# Side-chain recognition between a nanobody and an Acinetobacter DUF4156 protein

The target was a DUF4156 domain-containing protein from Acinetobacter.

Target sequence: MKIGLLFGMFASCTLMACQSVPSTPAQQVDVTKSLGLKQCEGDDPKVRLQQLKEQLQQAGIEVYDEALGHDGLVHITVCGASTGQTAIFTISATQLGAAQGLGYQLTPAP

Starting nanobody (VHH), numbered sequentially along the chain: EVQLVESGGGLVQPGGSLRLSCAASGFSVSKVATGWFRQAPGQEREFVALIYRIRGSTDYSDSAKGRFTISRDNAKNTVYLQMNSLKPEDTGVYFCAATEWHYNLRNEDNYDYWGQGTQVTVSS

Computed backbone of the complex, before any changes:
Amino acid sequence: MKIGLLFGMFASCTLMACQSVPSTPAQQVDVTKSLGLKQCEGDDPKVRLQQLKEQLQQAGIEVYDEALGHDGLVHITVCGASTGQTAIFTISATQLGAAQGLGYQLTPAP
Amino acid sequence: EVQLVESGGGLVQPGGSLRLSCAASGFSVSKVATGWFRQAPGQEREFVALIYRIRGSTDYSDSAKGRFTISRDNAKNTVYLQMNSLKPEDTGVYFCAATEWHYNLRNEDNYDYWGQGTQVTVSS
Repeated sequence: MKIGLLFGMFASCTLMACQSVPSTPAQQVDVTKSLGLKQCEGDDPKVRLQQLKEQLQQAGIEVYDEALGHDGLVHITVCGASTGQTAIFTISATQLGAAQGLGYQLTPAP
Repeated sequence: EVQLVESGGGLVQPGGSLRLSCAASGFSVSKVATGWFRQAPGQEREFVALIYRIRGSTDYSDSAKGRFTISRDNAKNTVYLQMNSLKPEDTGVYFCAATEWHYNLRNEDNYDYWGQGTQVTVSS
């Protein structure tokens, strides 16, 4: 008789836990890294962006969005110099440290 | 063929409102940053507002902030500029621009695609 009353209370808590949780996005940050591309080599920045995305995913980092950017530095116009092109990825804030270990930096908010 | 077409310009009294549209074809507005710029006669073209690809974040010039709202409708492949509390100094040709490159997007030189512009006139 006493045991059934305790389990009745816990059953109510589990039903409330199954009700709709607000669809709040996980806290997200943007990180950036150089594409590592050189001038005059004919590389496609979109292909390189996909390769970097796959490397993050293989490291267990979820990628929510992606974009191309630029580092804003002056690069001398000569073959073999950096293009200055960057990848930008949106990731979970909880995975920022893992991304930094792969050479990514936090991007300033827009 | 990539194309941007602005519409919704016109003549309005001070304090009035207009909604500009920037309809895109040949690409998805969800894959680019989109900006609005304006030019009065004899003036340099100036930044008004932009919306980033990433998370749809927005940025506004000081003159637009609090009065103008940029938004994106991916289903219609269109970016909007809602302009409220219009002033005579808002008069000019308004241009929509787009780029895949997310760098220094207040600077018009960093946009790859441009519309033809739509006239906004705020008469005193």

All structures and binding outcomes described here were predicted by computation, and none was measured.

## 1. p.Glu100Asp

The substitution p.Glu100Asp, in the binder's CDR3 loop, was predicted to be severely damaging relative to the starting design. Glu100 had formed a salt bridge with Lys46 in a target helix, whereas the mutant could not be placed reliably on the target. Aspartate keeps the charge but is one methylene shorter, which suggested that reach mattered as well as charge.

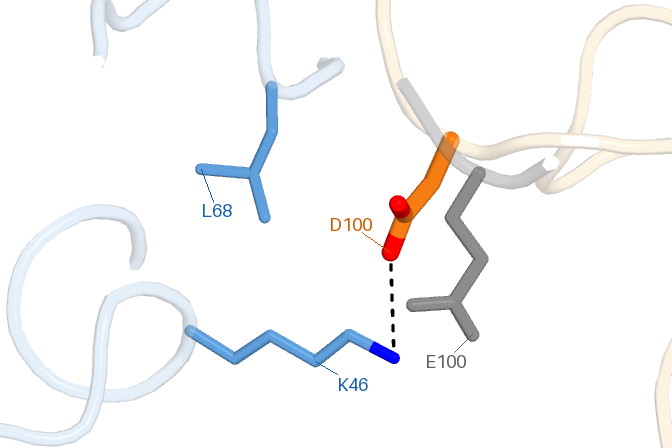
The site of p.Glu100Asp, with the old side chain in gray, the new one in orange, and target Lys46 and Leu68 in blue. Dashes in these pictures mark polar contacts in a single prediction; some don't hold up in repeat predictions, and the text doesn't count them.

## 2. p.Arg53Lys

With p.Arg53Lys in CDR2, computed binding went up, and the mutant became the best design so far. Lysine preserved arginine's salt bridge to target Asp65 and its hydrogen bond to the backbone of target Glu66, although packing against Glu66 was lost. The smaller cationic group may have fitted this acidic strand more easily, but the contacts alone did not explain the gain.

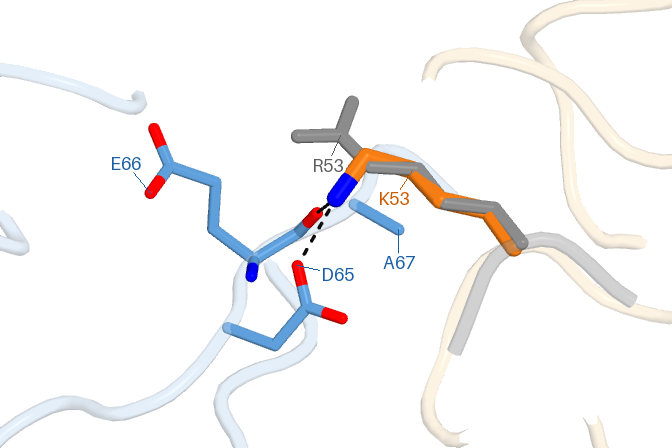
The substitution p.Arg53Lys beside target Asp65, Glu66 and Ala67.

## 3. p.His102Tyr

In CDR3, p.His102Tyr was strongly disfavored by the calculation and was dropped. His102 had rested against target Ala67 while its backbone hydrogen-bonded to that of target Leu68. No dependable binding arrangement emerged for the mutant. The larger ring may have been hard to accommodate where the two main chains came so close.

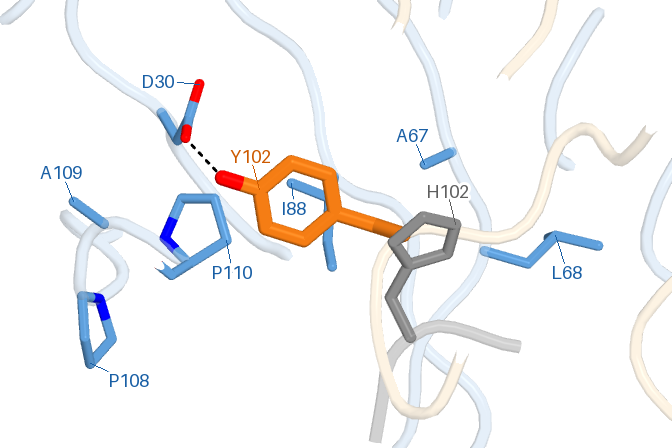
The site of p.His102Tyr, with target residues including Ala67, Leu68 and Ile88.

## 4. p.Ile54Leu

The CDR2 substitution p.Ile54Leu was predicted to be advantageous and was carried forward with Lys53. In the preceding design, Ile54 lay against target Asp65, Glu66 and Ala67. Leucine kept these contacts and also reached target Ile88, which isoleucine had touched in the starting model. Moving the branch point outward probably improved the fit against this nonpolar side chain.

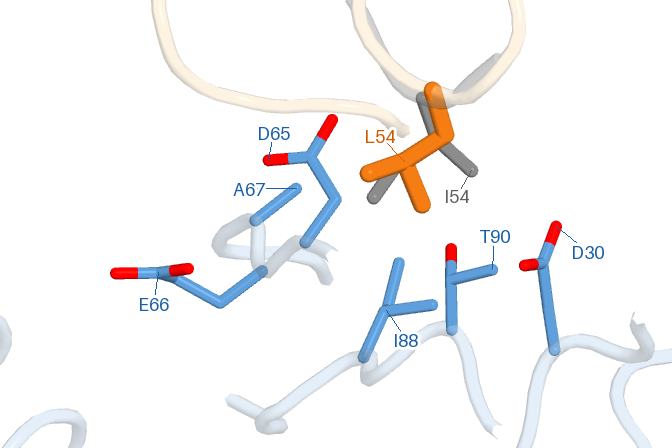
The substitution p.Ile54Leu among target Asp30, Asp65, Glu66, Ala67, Ile88 and Thr90.

## 5. p.Tyr103Ile

After p.Tyr103Ile in CDR3, computed binding went down, so tyrosine stayed. Tyr103 had covered His70 and Gly72 of the target, but isoleucine met only His70. A short, branched side chain apparently could not extend from the strand to the adjoining loop as the aromatic ring had.

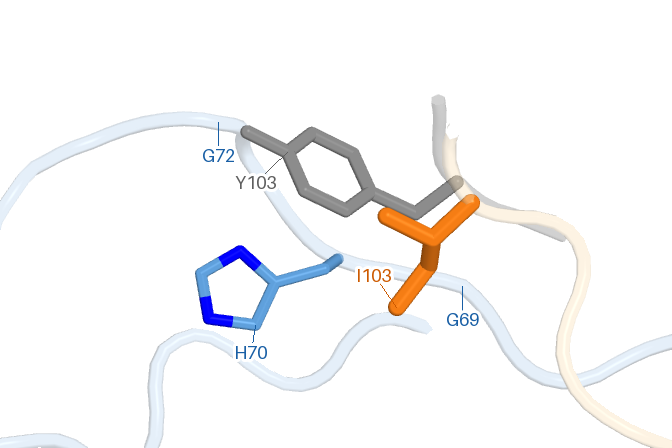
A view of p.Tyr103Ile with target Gly69, His70 and Gly72.

## 6. p.Tyr52Asp

Introducing p.Tyr52Asp into CDR2 was predicted to be highly damaging compared with the best design so far. Tyr52 had leaned on target Pro110, whereas aspartate found no lasting partner. Binder Arg55 also lost its contact with target Thr90. A small carboxylate is costly to remove from water and was probably a poor match for the nonpolar proline ring.

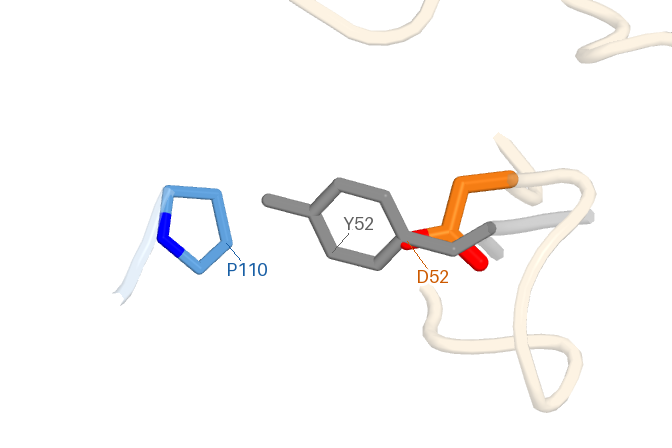
The substitution p.Tyr52Asp and target Pro110.

## 7. p.Arg55Tyr

The CDR2 mutant p.Arg55Tyr was heavily disfavored by the calculation and was set aside. On the target, Arg55 had paired with Asp30, hydrogen-bonded to the backbone of Gln28 and rested against Thr90. The mutant yielded no trustworthy model of the complex. Loss of the salt bridge was a plausible cause, since a neutral phenol cannot supply the positive charge.

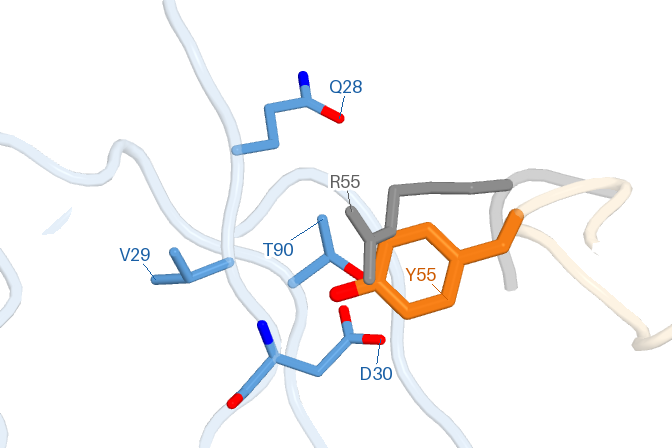
The p.Arg55Tyr mutant superimposed on the earlier design's pose, with target Gln28, Val29, Asp30 and Thr90.

## 8. p.Tyr103Ala

Truncation by p.Tyr103Ala was predicted to be damaging and was not kept. Alanine still touched target His70 but, like isoleucine, missed target Gly72. Contact with His70 alone thus seemed insufficient to match tyrosine, whether the replacement was bulky or minimal.

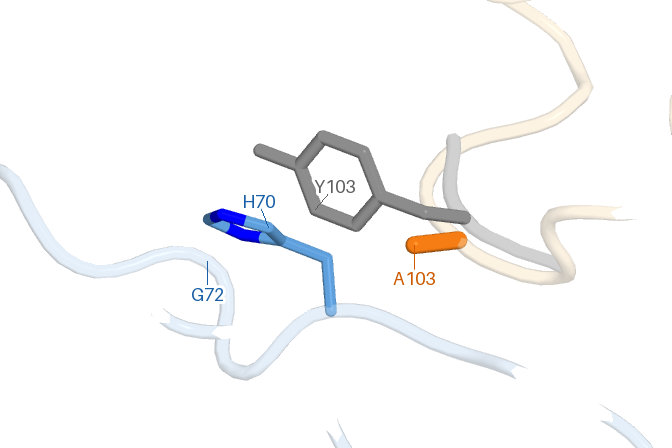
The site of p.Tyr103Ala next to target His70 and Gly72.

## 9. p.Tyr52Ile

The substitution p.Tyr52Ile was favored by the calculation and joined Lys53 and Leu54 in the best design so far. Isoleucine lay against target Pro110 just as tyrosine had, so this contact did not account for the improvement. Taken with the aspartate mutant, the result suggested that the position needed nonpolar surface, but not necessarily an aromatic ring or a hydroxyl group.

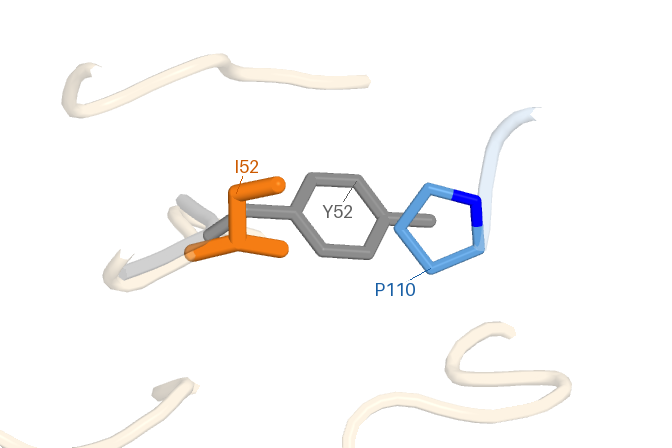
A view of p.Tyr52Ile with target Pro110.

## 10. p.Glu100Tyr

When p.Glu100Tyr was added to that design, computed binding went down, and glutamate was retained. The salt bridge to target Lys46 disappeared, and tyrosine only grazed target Leu68. Such marginal contact apparently did not repay the loss of an ion pair. Both replacements tried here were consistent with a need for an acidic group on a sufficiently long side chain.

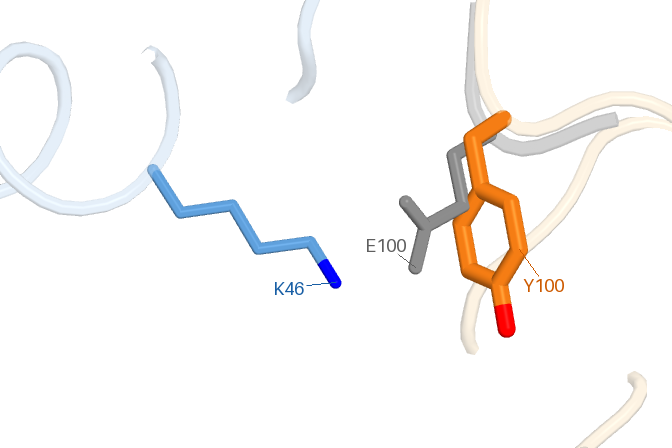
The substitution p.Glu100Tyr shown with target Lys46.

## 11. p.Arg55Asn

With p.Arg55Asn, computed binding went down sharply, leaving the best design so far unchanged. Arg55 had bridged to target Asp30 and lain along target Gln28, hydrogen-bonding to its backbone. Asparagine merely brushed target Asp30 and Asp65. Although it can donate hydrogen bonds, it has neither arginine's length nor its charge, and it probably could not hold this part of the target.

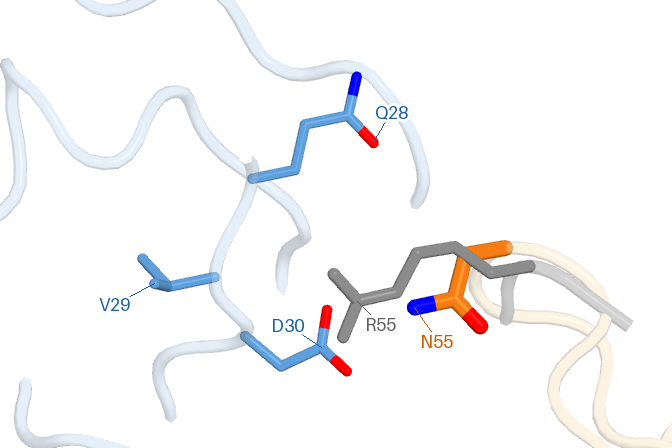
The site of p.Arg55Asn near target Gln28, Val29 and Asp30.

## 12. p.Leu54Ile

The reversion p.Leu54Ile was disfavored by the calculation, so leucine remained. Isoleucine maintained contact with target Asp65, Glu66 and Ala67 but gave up target Ile88. This mirrored mutant 4, now with Ile52 in the binder. Because the two residues are isomers, the repeated preference pointed to shape rather than size.

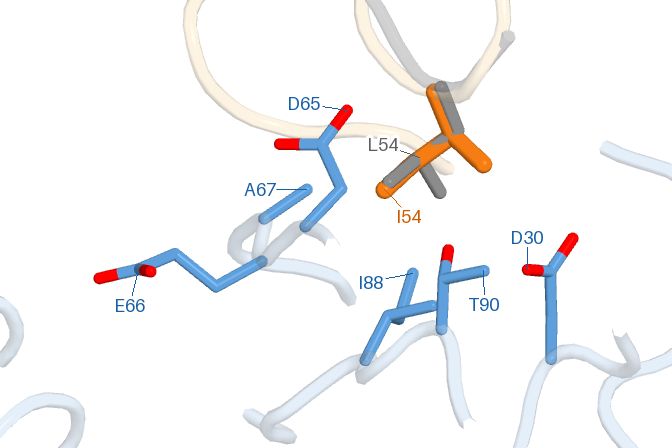
The reversion p.Leu54Ile, with target residues including Asp65, Glu66, Ala67 and Ile88.

## 13. p.Lys53Tyr

The mutant p.Lys53Tyr was strongly disfavored by the calculation and was discarded. Lys53 had engaged the carboxylate of target Asp65 and the backbone of target Glu66. With tyrosine, the binder's placement became too uncertain for contacts to be assigned. A rigid, uncharged ring was presumably ill suited to a site that had accepted flexible cations.

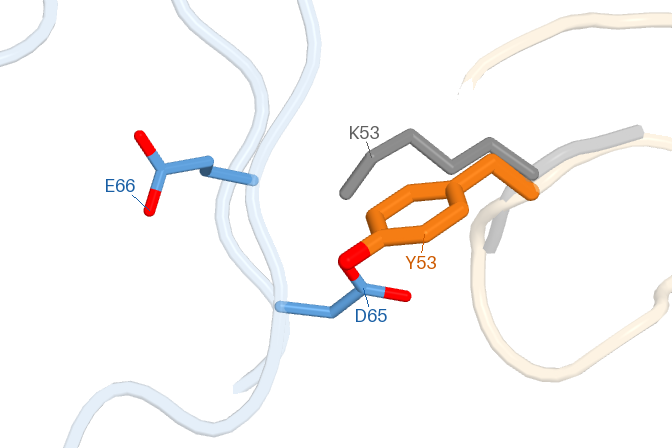
A view of p.Lys53Tyr with target Asp65 and Glu66.

## 14. p.Lys53Asn

At the same position, p.Lys53Asn was predicted to be damaging, though less so than tyrosine, and lysine was kept. Asparagine preserved the hydrogen bond to the backbone of target Glu66 but could not form the salt bridge with target Asp65. The comparison suggested that the positive charge contributed something beyond the hydrogen bond.

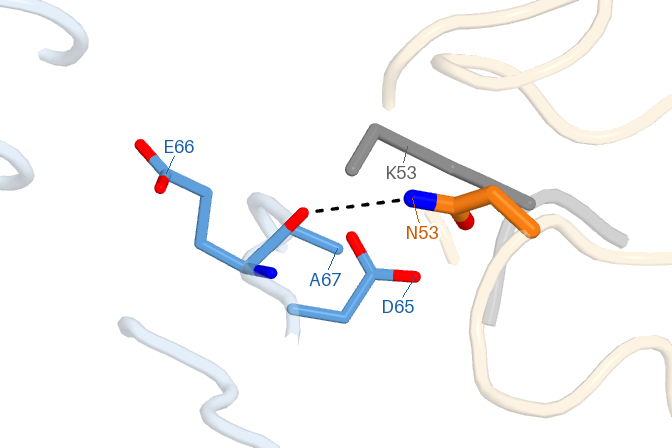
The substitution p.Lys53Asn alongside target Asp65, Glu66 and Ala67.

## 15. p.Tyr103His

Exchanging rings through p.Tyr103His sent computed binding down, and the substitution was not adopted. Histidine contacted target His70 but not target Gly72, repeating the pattern of isoleucine and alanine. Aromatic character alone therefore seemed inadequate, and tyrosine's greater length was the likelier advantage.

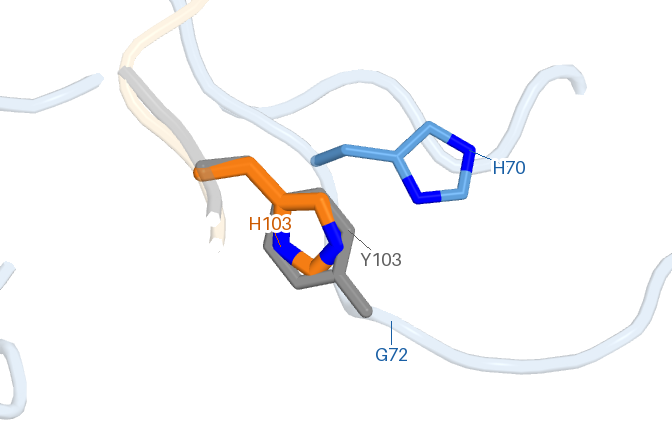
The site of p.Tyr103His with target His70 and Gly72.

## 16. p.Leu54Ser

The substitution p.Leu54Ser was predicted to be very damaging, and the best design so far stood. Leucine's packing against target Asp65, Glu66, Ala67 and Ile88 gave way to a hydrogen bond from serine to Asp65. Nearby, binder Lys53 gained contact with target Ala67, while binder Arg55 gained a backbone hydrogen bond to target Asp65 and lost its bond to the backbone of target Gln28. The new contacts apparently could not compensate for the missing nonpolar bulk and the rearrangement around it.

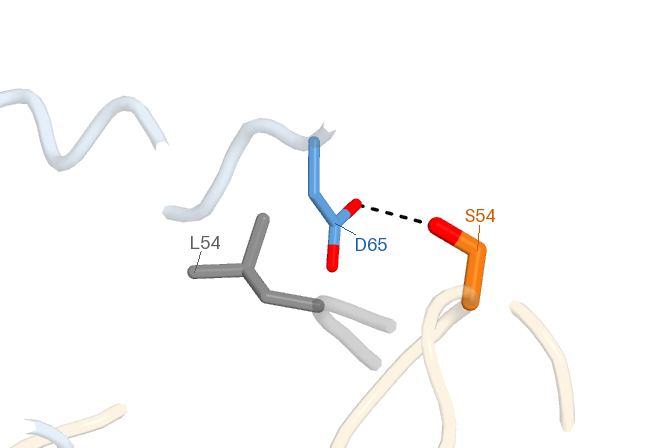
The site of p.Leu54Ser with target Asp65, the old binder superimposed on the new pose.

## The resulting design and the target's preferences

The best design overall carried p.Tyr52Ile, p.Arg53Lys and p.Ile54Leu, all in CDR2. Its computed binding was far better than that of the starting nanobody, although its interface was predicted with only moderate confidence.

Final sequence: EVQLVESGGGLVQPGGSLRLSCAASGFSVSKVATGWFRQAPGQEREFVALIIKLRGSTDYSDSAKGRFTISRDNAKNTVYLQMNSLKPEDTGVYFCAATEWHYNLRNEDNYDYWGQGTQVTVSS

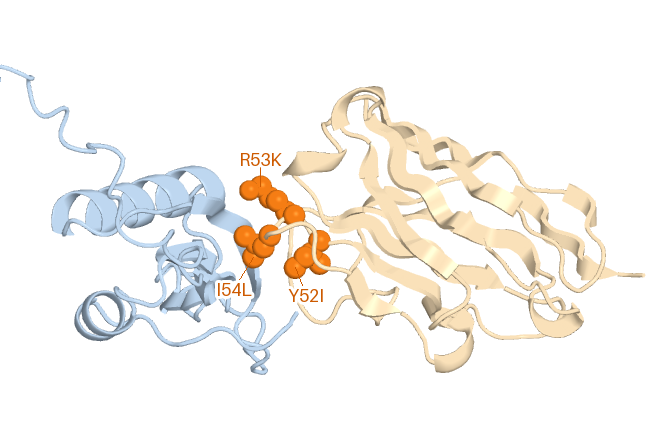
The whole final complex, with the target in pale blue, the binder in pale orange and the side chains that differ from the start as orange spheres.

In CDR2, the predictions favored alternating nonpolar and cationic side chains: Ile52 against target Pro110, Lys53 at target Asp65 and the Glu66 backbone, Leu54 reaching target Ile88, and Arg55 at target Asp30 and Gln28.

In CDR3, they favored Glu100 as a long acidic partner for target Lys46, the compact His102 beside target Ala67 and Leu68, and Tyr103 spanning target His70 and Gly72. Binder Trp101 lay against target Pro45, Leu68, Gly69 and Gln85, but it was never varied, so its importance remained untested.

The predictions argued against removing the charge at binder positions 53, 55 or 100, shortening the side chain at 100 or 103, enlarging the ring at 102, and placing small polar residues at 52 or 54. They favored a binder that kept its salt bridges and refined the shapes of the side chains in and around them.